Interviewer: The target is the insertion element IS150 protein InsJ-like helix-turn-helix domain-containing protein: MPQARLPFFPEEIELINTYIGVQKKNGIIYYFNGMMPVFQHPEEDFSSFRLFTSQLVVNGNVKQVDIVRAFDVSPVSVKRWVKKYREKGAWAFFY

The starting binder is a nanobody, numbered sequentially along its chain: DVQLVESGGGLVQPGGSLRLSCAASESFFAPYGIAWYRQGPGEQRELVAVIDFEGDTKYADSVKGRFTISRDNAKNMVYLLMSNLRPEDTAVYYCNRRRRNPWGQGTQVTVSS

Predicted structure:
């Protein structure tokens, strides 16, 4: 089985928690689970941001407080996104 | 990273008002919040107000009802409108992402009779 040669985390990565990291590079936000890149979106794509961070919370990968800390967003906003995702699913952020 | 520069401080009498400005060196249209902090003489820096990219706000209890944080995305500005000022509001005020260093120069607010 081939093994990818990836760094643990790139330099200047910000941790959402012990396992999930985020990096902004060239106007793109990249998300990592350990060594694995798992998602990316343009920094101005707030719909993808709300969707993916809500998925991370709902799937149990991070706590809401972790998103608040990593992005300096209000807890009220995170609660609202997570509730919207739970109730209406992914397409609620785009339509 | 965006640079944030504070302005608008000054000397004001108790009960007066000031509007502080936080100018961004480039667009900050990203999913990151901006906050105002203050540091009084011999005190630790404390959070005053936060506004996130959705416009939702949070305030320290000591300033609720007197201070209003707002943003103007077209101008890359965040504001702190301070009303009914008290001597205990005297401090150097800073704007920043709440978890970032380095800090800017800050802007001095002095409330004195």
């Amino acid at each position: 089985m081939p093994q990818a040669r990836l760094p643990f985390f790139p330099e200047e990565i910000e941790l959402i928690n012990t396992y999930i990291g985020v990096q902004k590079k060239n106007g793109i936000i990249y998300y990592f689970n350990g060594m694995m890149p798992v998602f990316q979106h343009p920094e101005e794509d707030f719909s993808s941001f709300r969707l993916f961070t809500s998925q991370l919370v709902v799937n149990g990968n991070v706590k809401q407080v972790d998103i608040v800390r990593a992005f300096d967003v209000s807890p009220v906003s995170v609660k609202r996104w997570v509730k919207k995702y739970r109730e209406k699913g992914a397409w609620a952020f785009f339509y | 990273d965006v640079q944030l520069v504070e302005s608008g401080g000054g000397l004001v009498q108790p009960g007066g008002s000031l509007r502080l400005s936080c100018a961004a060196s480039e667009s900050f249209f990203a999913p990151y919040g901006i906050a105002w902090y203050r540091q009084g003489p011999g005190e630790q820096r404390e959070l005053v107000a936060v506004i996130d990219f959705e416009g939702d706000t949070k305030y320290a209890d000591s300033v609720k009802g007197r201070f209003t944080i707002s943003r103007d995305n077209a101008k890359n500005m965040v504001y702190l409108l301070m009303s009914n000022l008290r001597p205990e509001d005297t401090a150097v005020y800073y704007c920043n992402r709440r978890r970032r260093n380095p800090w800017g120069q800050g802007t001095q607010v002095t409330v004195s009779s």

Designer: Every structure and binding outcome here is computed, and none is measured.

Interviewer: Would you expect E54D, in the binder's CDR2 loop, to destabilise the complex?

Designer: Glu54 forms salt bridges with target Arg50 and Arg80, and both hydrogen-bonds to and rests against Trp81. Yes, the complex is likely destabilised. No reliable binding arrangement emerges. Aspartate keeps the charge but is one carbon shorter, so reach may matter in this version of the loop.

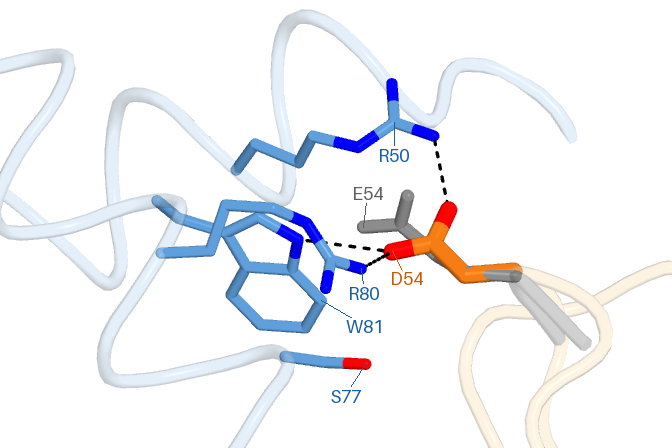
E54D with target Arg50, Ser77, Arg80 and Trp81, showing the old side chain in gray, the new in orange and target residues in blue. In every panel, a dashed line is a polar contact in that particular model; the description keeps to bonds found in a majority of the models.

Interviewer: So if I introduce D52V, does binding go down?

Designer: Asp52 in CDR2 lies against target Val73 and hydrogen-bonds to Ser74, including its backbone, and to Ser77. Yes, predicted binding drops. The binder's placement becomes uncertain, plausibly because valine's side chain cannot accept those hydrogen bonds.

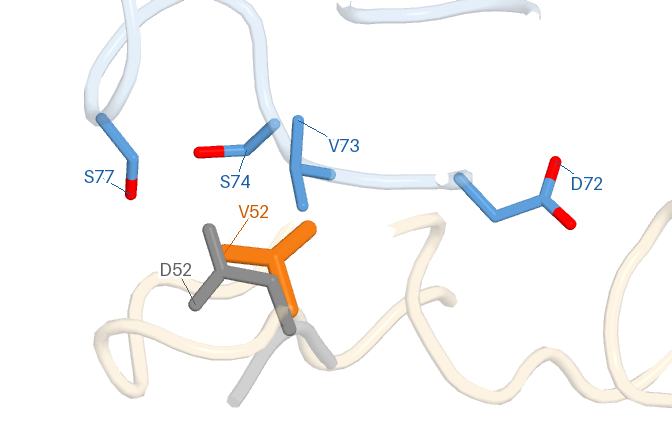
D52V overlaid on the earlier pose, with target Val73, Ser74 and Ser77.

Interviewer: Is G33H a stronger or weaker binder than the starting design?

Designer: Gly33 in CDR1 bonds backbone to backbone with target Phe71 and Asp72. The variant is predicted to be weaker, with no dependable fit. Such a close approach may leave little room for a histidine ring.

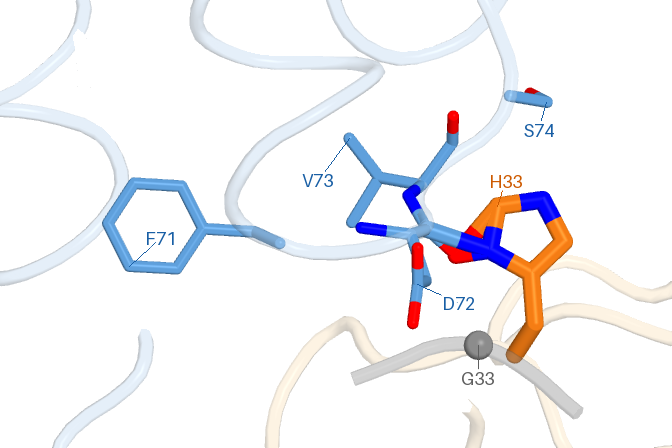
G33H beside target Phe71, Asp72, Val73 and Ser74.

Interviewer: Would you expect P31N to destabilise the complex?

Designer: Pro31 in CDR1 nestles against target Ile29, Phe49 and Phe71. Yes, it likely does, so the starting design remains the current lead. The new contacts are unresolved, but a polar, more flexible asparagine probably suits this hydrophobic patch poorly.

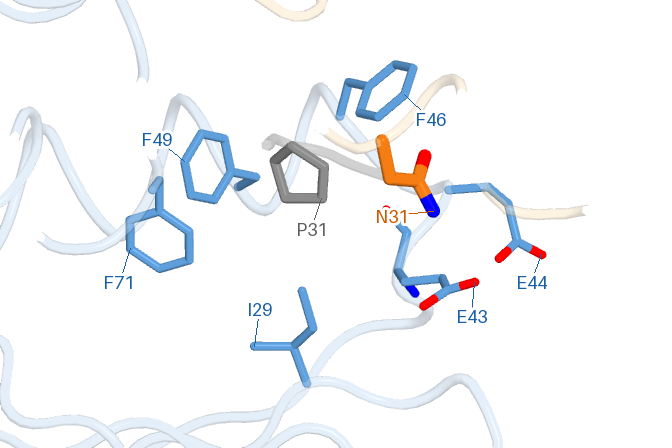
P31N overlaid on the earlier pose, with target Ile29, Phe49 and Phe71.

Interviewer: If I introduce F53I, does binding go down?

Designer: Phe53 in CDR2 sits among target Phe46, Phe49, Arg50, Val73 and Trp81. No, predicted binding goes up, and this becomes the current lead. Ile53 keeps the contacts with Phe46, Phe49 and Trp81. Meanwhile, binder Ser27 gains a hydrogen bond to target Glu43, and the backbones of binder Phe28 and Ala30 bond to target Lys24. The smaller hydrophobic side chain may let neighbouring CDR1 settle more favorably.

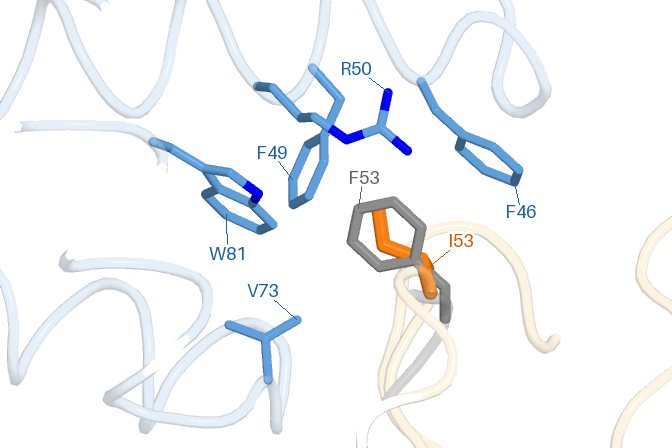
F53I among target Phe46, Phe49, Arg50, Val73 and Trp81.

Interviewer: With Ile53 carried forward, is Y32Q stronger or weaker than the current lead?

Designer: Tyr32 in CDR1 leans on target Phe71. The design is predicted to be far weaker and finds no convincing placement. Losing the aromatic ring against Phe71 is a likely cause.

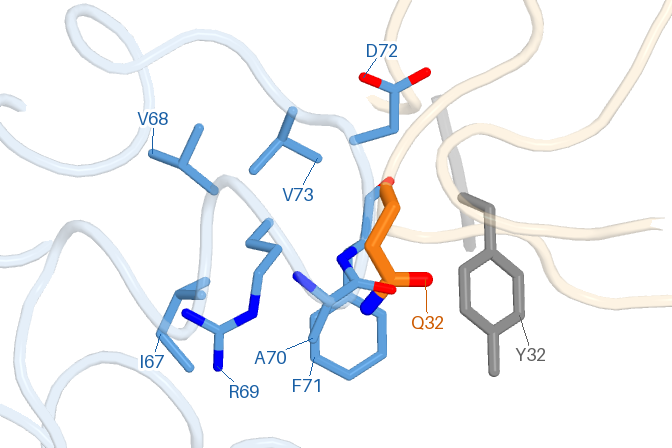
Y32Q overlaid on the earlier pose, with target Ala70, Phe71 and Asp72.

Interviewer: Would you expect F29A to destabilise the complex?

Designer: Phe29 in CDR1 only grazes target Lys24. No, stability likely stays about the same, and the swap is not kept. Ala29 brushes target Glu43, Glu44 and Phe46. Binder Ala30 and Pro31 gain packing against Glu43, while the CDR1 hydrogen bonds that came with F53I disappear. Those changes may cancel out.

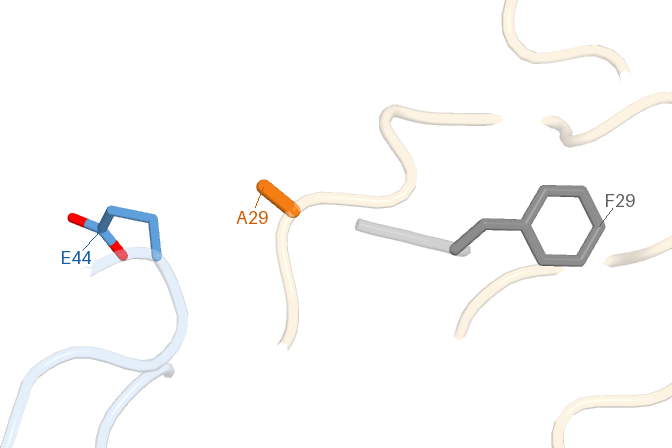
F29A near target Glu44, with the old binder overlaid on the new pose.

Interviewer: So if I introduce R100Y, does binding go down?

Designer: Arg100 in CDR3 lies against target Glu14 and forms a salt bridge with it. No, predicted binding holds steady, and the current lead stays. Tyr100 hardly reaches Glu14, which suggests that this particular bridge is dispensable.

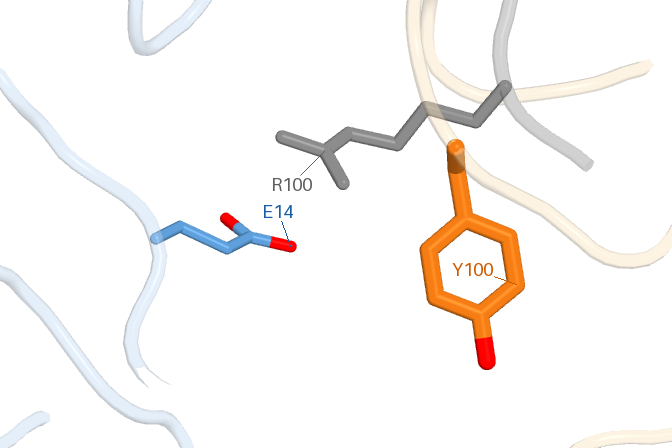
R100Y beside target Glu14.

Interviewer: Is a design combining Y32H, V50I and D56S stronger or weaker than the current lead?

Designer: Tyr32 rests on target Phe71. In CDR2, Val50 skims target Asp72, while Asp56 hydrogen-bonds to target Ser74 and Ser77 and pairs with Arg80. The prediction is far weaker, with no trustworthy arrangement. A smaller, more polar ring at 32 or the lost charge at 56 could contribute, but the swaps cannot be judged separately.

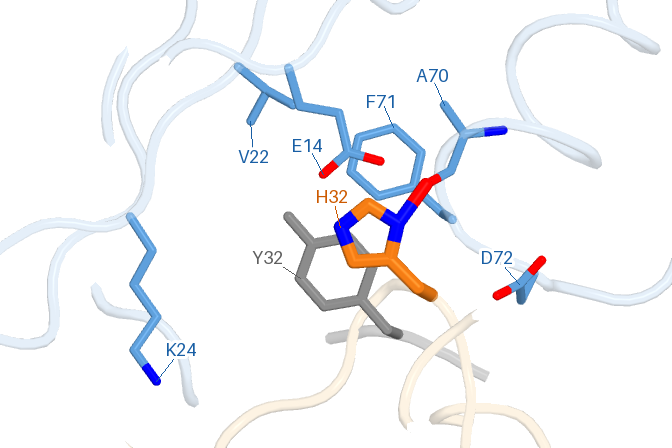
Y32H with target Lys24, Ala70, Phe71 and Asp72.

Interviewer: Would you expect E54D, D56N and R98P together to destabilise the complex?

Designer: Glu54 currently engages target Arg50 and Trp81, and Asp56 holds target Ser74, Ser77 and Arg80. Arg98 in CDR3 touches target Arg69 and Asp72 and bonds to the Arg69 backbone. No, the complex is likely stabilised, and all three swaps enter the current lead.

Asp54 forms salt bridges with target Arg50 and Arg80, hydrogen-bonds to Ser77 and Trp81, and rests on Trp81. Asn56 retains only the bond to target Ser77, Pro98 sits against target Asp72, and binder Ser27 adds contacts with target Lys24 and Glu43. E54D alone hurts the starting design, so its effect seems to depend on its surroundings. Perhaps a neutral residue at 56 frees Arg80 for Asp54, but no single swap can take the credit.

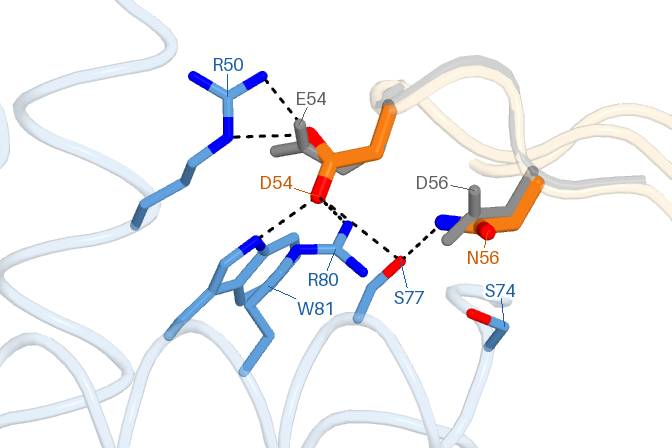
E54D and D56N with target Arg50, Ser74, Ser77, Arg80 and Trp81.

Interviewer: If I now introduce Y32F, does binding go down?

Designer: In this lead, Tyr32 touches both target Lys24 and Phe71. Yes, predicted binding drops, so tyrosine stays. Phe32 keeps the Phe71 contact but loses Lys24. Since only the hydroxyl is removed, it appears to contribute something beyond the ring's packing.

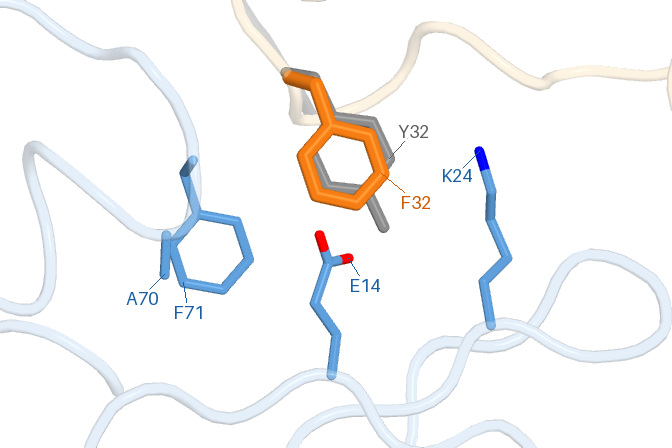
Y32F with target Glu14, Lys24, Ala70 and Phe71.

Interviewer: Is the design with D52R, D54G and R99Y stronger or weaker than the current lead?

Designer: Asp52 bonds to target Ser74 and Ser77, and Asp54 bridges target Arg50 and Arg80. Arg99 in CDR3 pairs with target Asp72 and bonds to the Arg69 backbone. It is predicted to be far weaker, and its position on the target is unclear. Removing both acids and adding a positive charge near the target's arginines probably spoils the charge match, though losing Arg99 may also count.

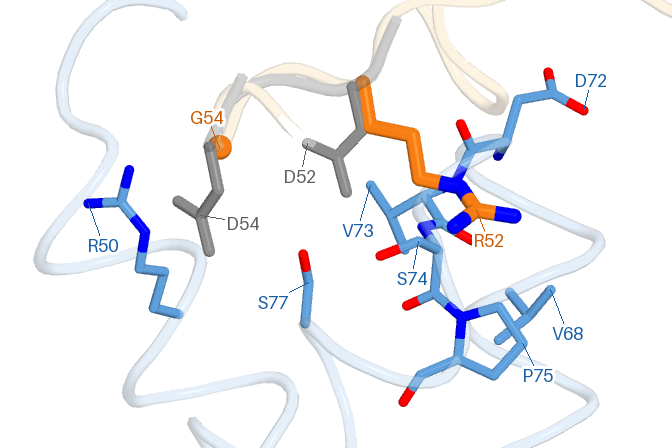
D52R and D54G overlaid on the earlier pose, with target Arg50, Val73, Ser74 and Ser77.

Interviewer: Would you expect R97H to destabilise the complex?

Designer: Arg97 in CDR3 makes a salt bridge with target Glu14 and a hydrogen bond to the Ala70 backbone. Yes, the complex is likely greatly destabilised, with no well-defined fit. Histidine is shorter and mostly uncharged, so it probably cannot replace those interactions.

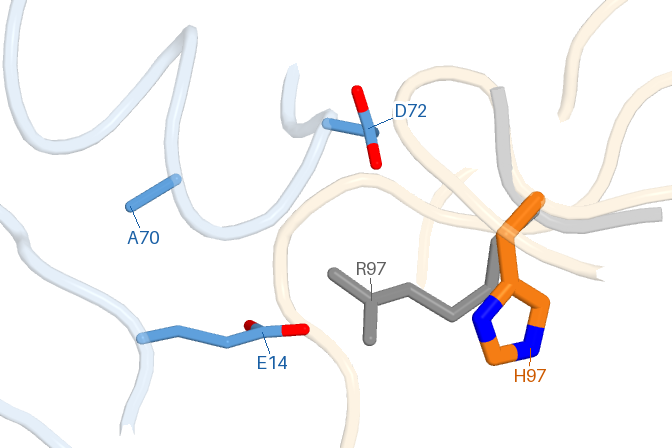
R97H overlaid on the earlier pose, with target Glu14, Ala70 and Asp72.

Interviewer: So if I introduce F28Y, does binding go down?

Designer: Phe28 in CDR1 hydrogen-bonds through its backbone to target Lys24. No, predicted binding goes up, making this the current lead. Tyr28 keeps the same bond, while binder Ser27 loses its backbone bond to Lys24 and its packing against target Glu43. The contacts do not explain the gain.

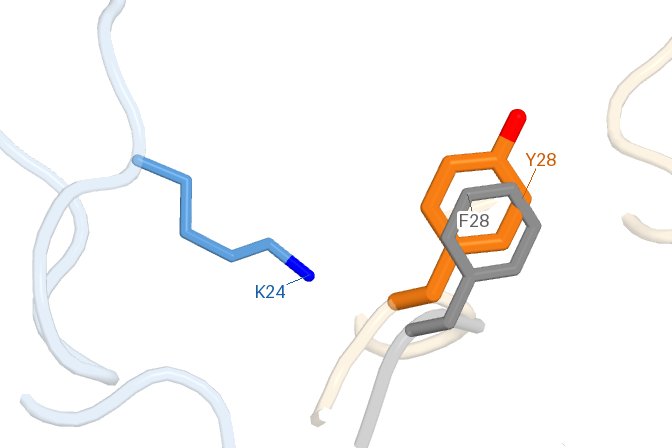
F28Y beside target Lys24.

Interviewer: Is N56P stronger or weaker than that lead?

Designer: Asn56 hydrogen-bonds to target Ser77. The variant is predicted to be weaker, so asparagine stays. Pro56 makes only glancing contact with target Ser74 and Ser77. Binder Tyr32, Gly33 and Arg97 gain contacts, but the lost bond or proline's constraint on the backbone seems to outweigh them.

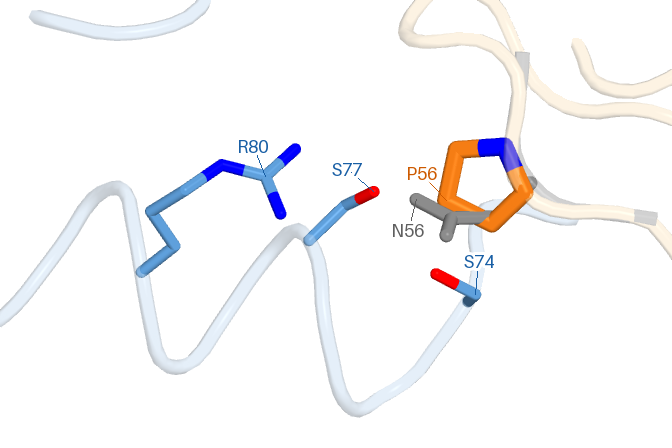
N56P with target Ser74, Ser77 and Arg80.

Interviewer: Would you expect Y28F, P98F and R99K together to destabilise the complex?

Designer: Tyr28 has its backbone bond to target Lys24, Pro98 rests against target Asp72, and Arg99 forms a salt bridge with that same aspartate. Yes, a large loss of stability is predicted. Phe28 keeps its bond, Phe98 touches Asp72 and adds a backbone bond to it, and binder Asp54 gains a bond to target Ser77. Lys99, however, has no lasting target contact. The missing salt bridge and the reversal of F28Y may both matter, and the bulkier residue at 98 cannot be ruled out.

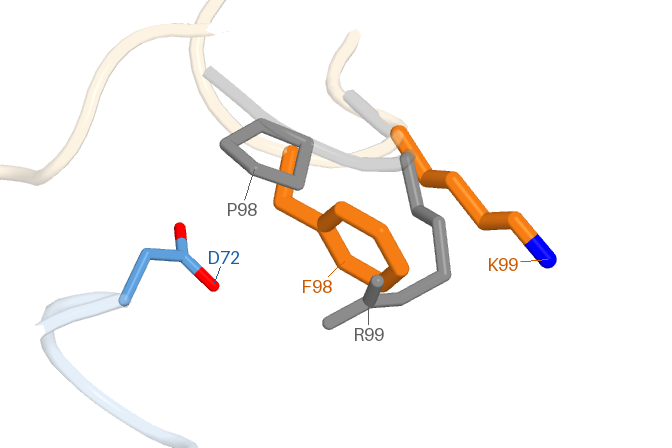
P98F and R99K beside target Asp72.

Interviewer: Which design is best overall?

Designer: The one carrying F28Y, F53I, E54D, D56N and R98P. It is predicted to bind far better than the start, with moderate confidence in its interface: DVQLVESGGGLVQPGGSLRLSCAASESYFAPYGIAWYRQGPGEQRELVAVIDIDGNTKYADSVKGRFTISRDNAKNMVYLLMSNLRPEDTAVYYCNRPRRNPWGQGTQVTVSS

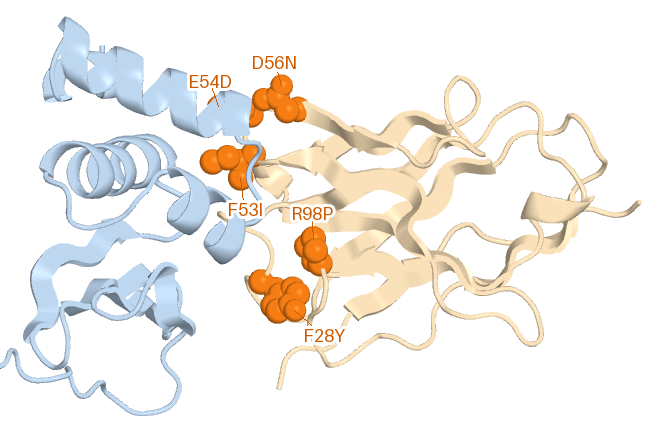
The whole final complex, with the target pale blue, the binder pale orange and side chains that differ from the start as orange spheres.

Interviewer: What does this target want from a binder?

Designer: The predictions favor compact hydrophobic side chains, binder Pro31 and Ile53, against the aromatic patch of target Phe46, Phe49, Phe71 and Trp81. In CDR1, they also favor glycine at 33 for close backbone pairing, tyrosine at 32 over glutamine or even phenylalanine, and tyrosine at 28 for unclear reasons.

Around that core, they favor complementary polar groups. Binder Asp52 and Asn56 bond to the target's serines, and binder Asp54 meets target Arg50 and Arg80, though that shorter acid is favored only in a design that also has Ile53, Asn56 and Pro98. In CDR3, Arg97 faces target Glu14 and Arg99 faces target Asp72, with firmer evidence for Arg97.

Binder positions 29 and 100 tolerate the swaps tried. The predictions argue against bulk at 33, a polar replacement at 31, proline at 56, and removing the CDR2 acids at 52 and 54 or the arginine at 97.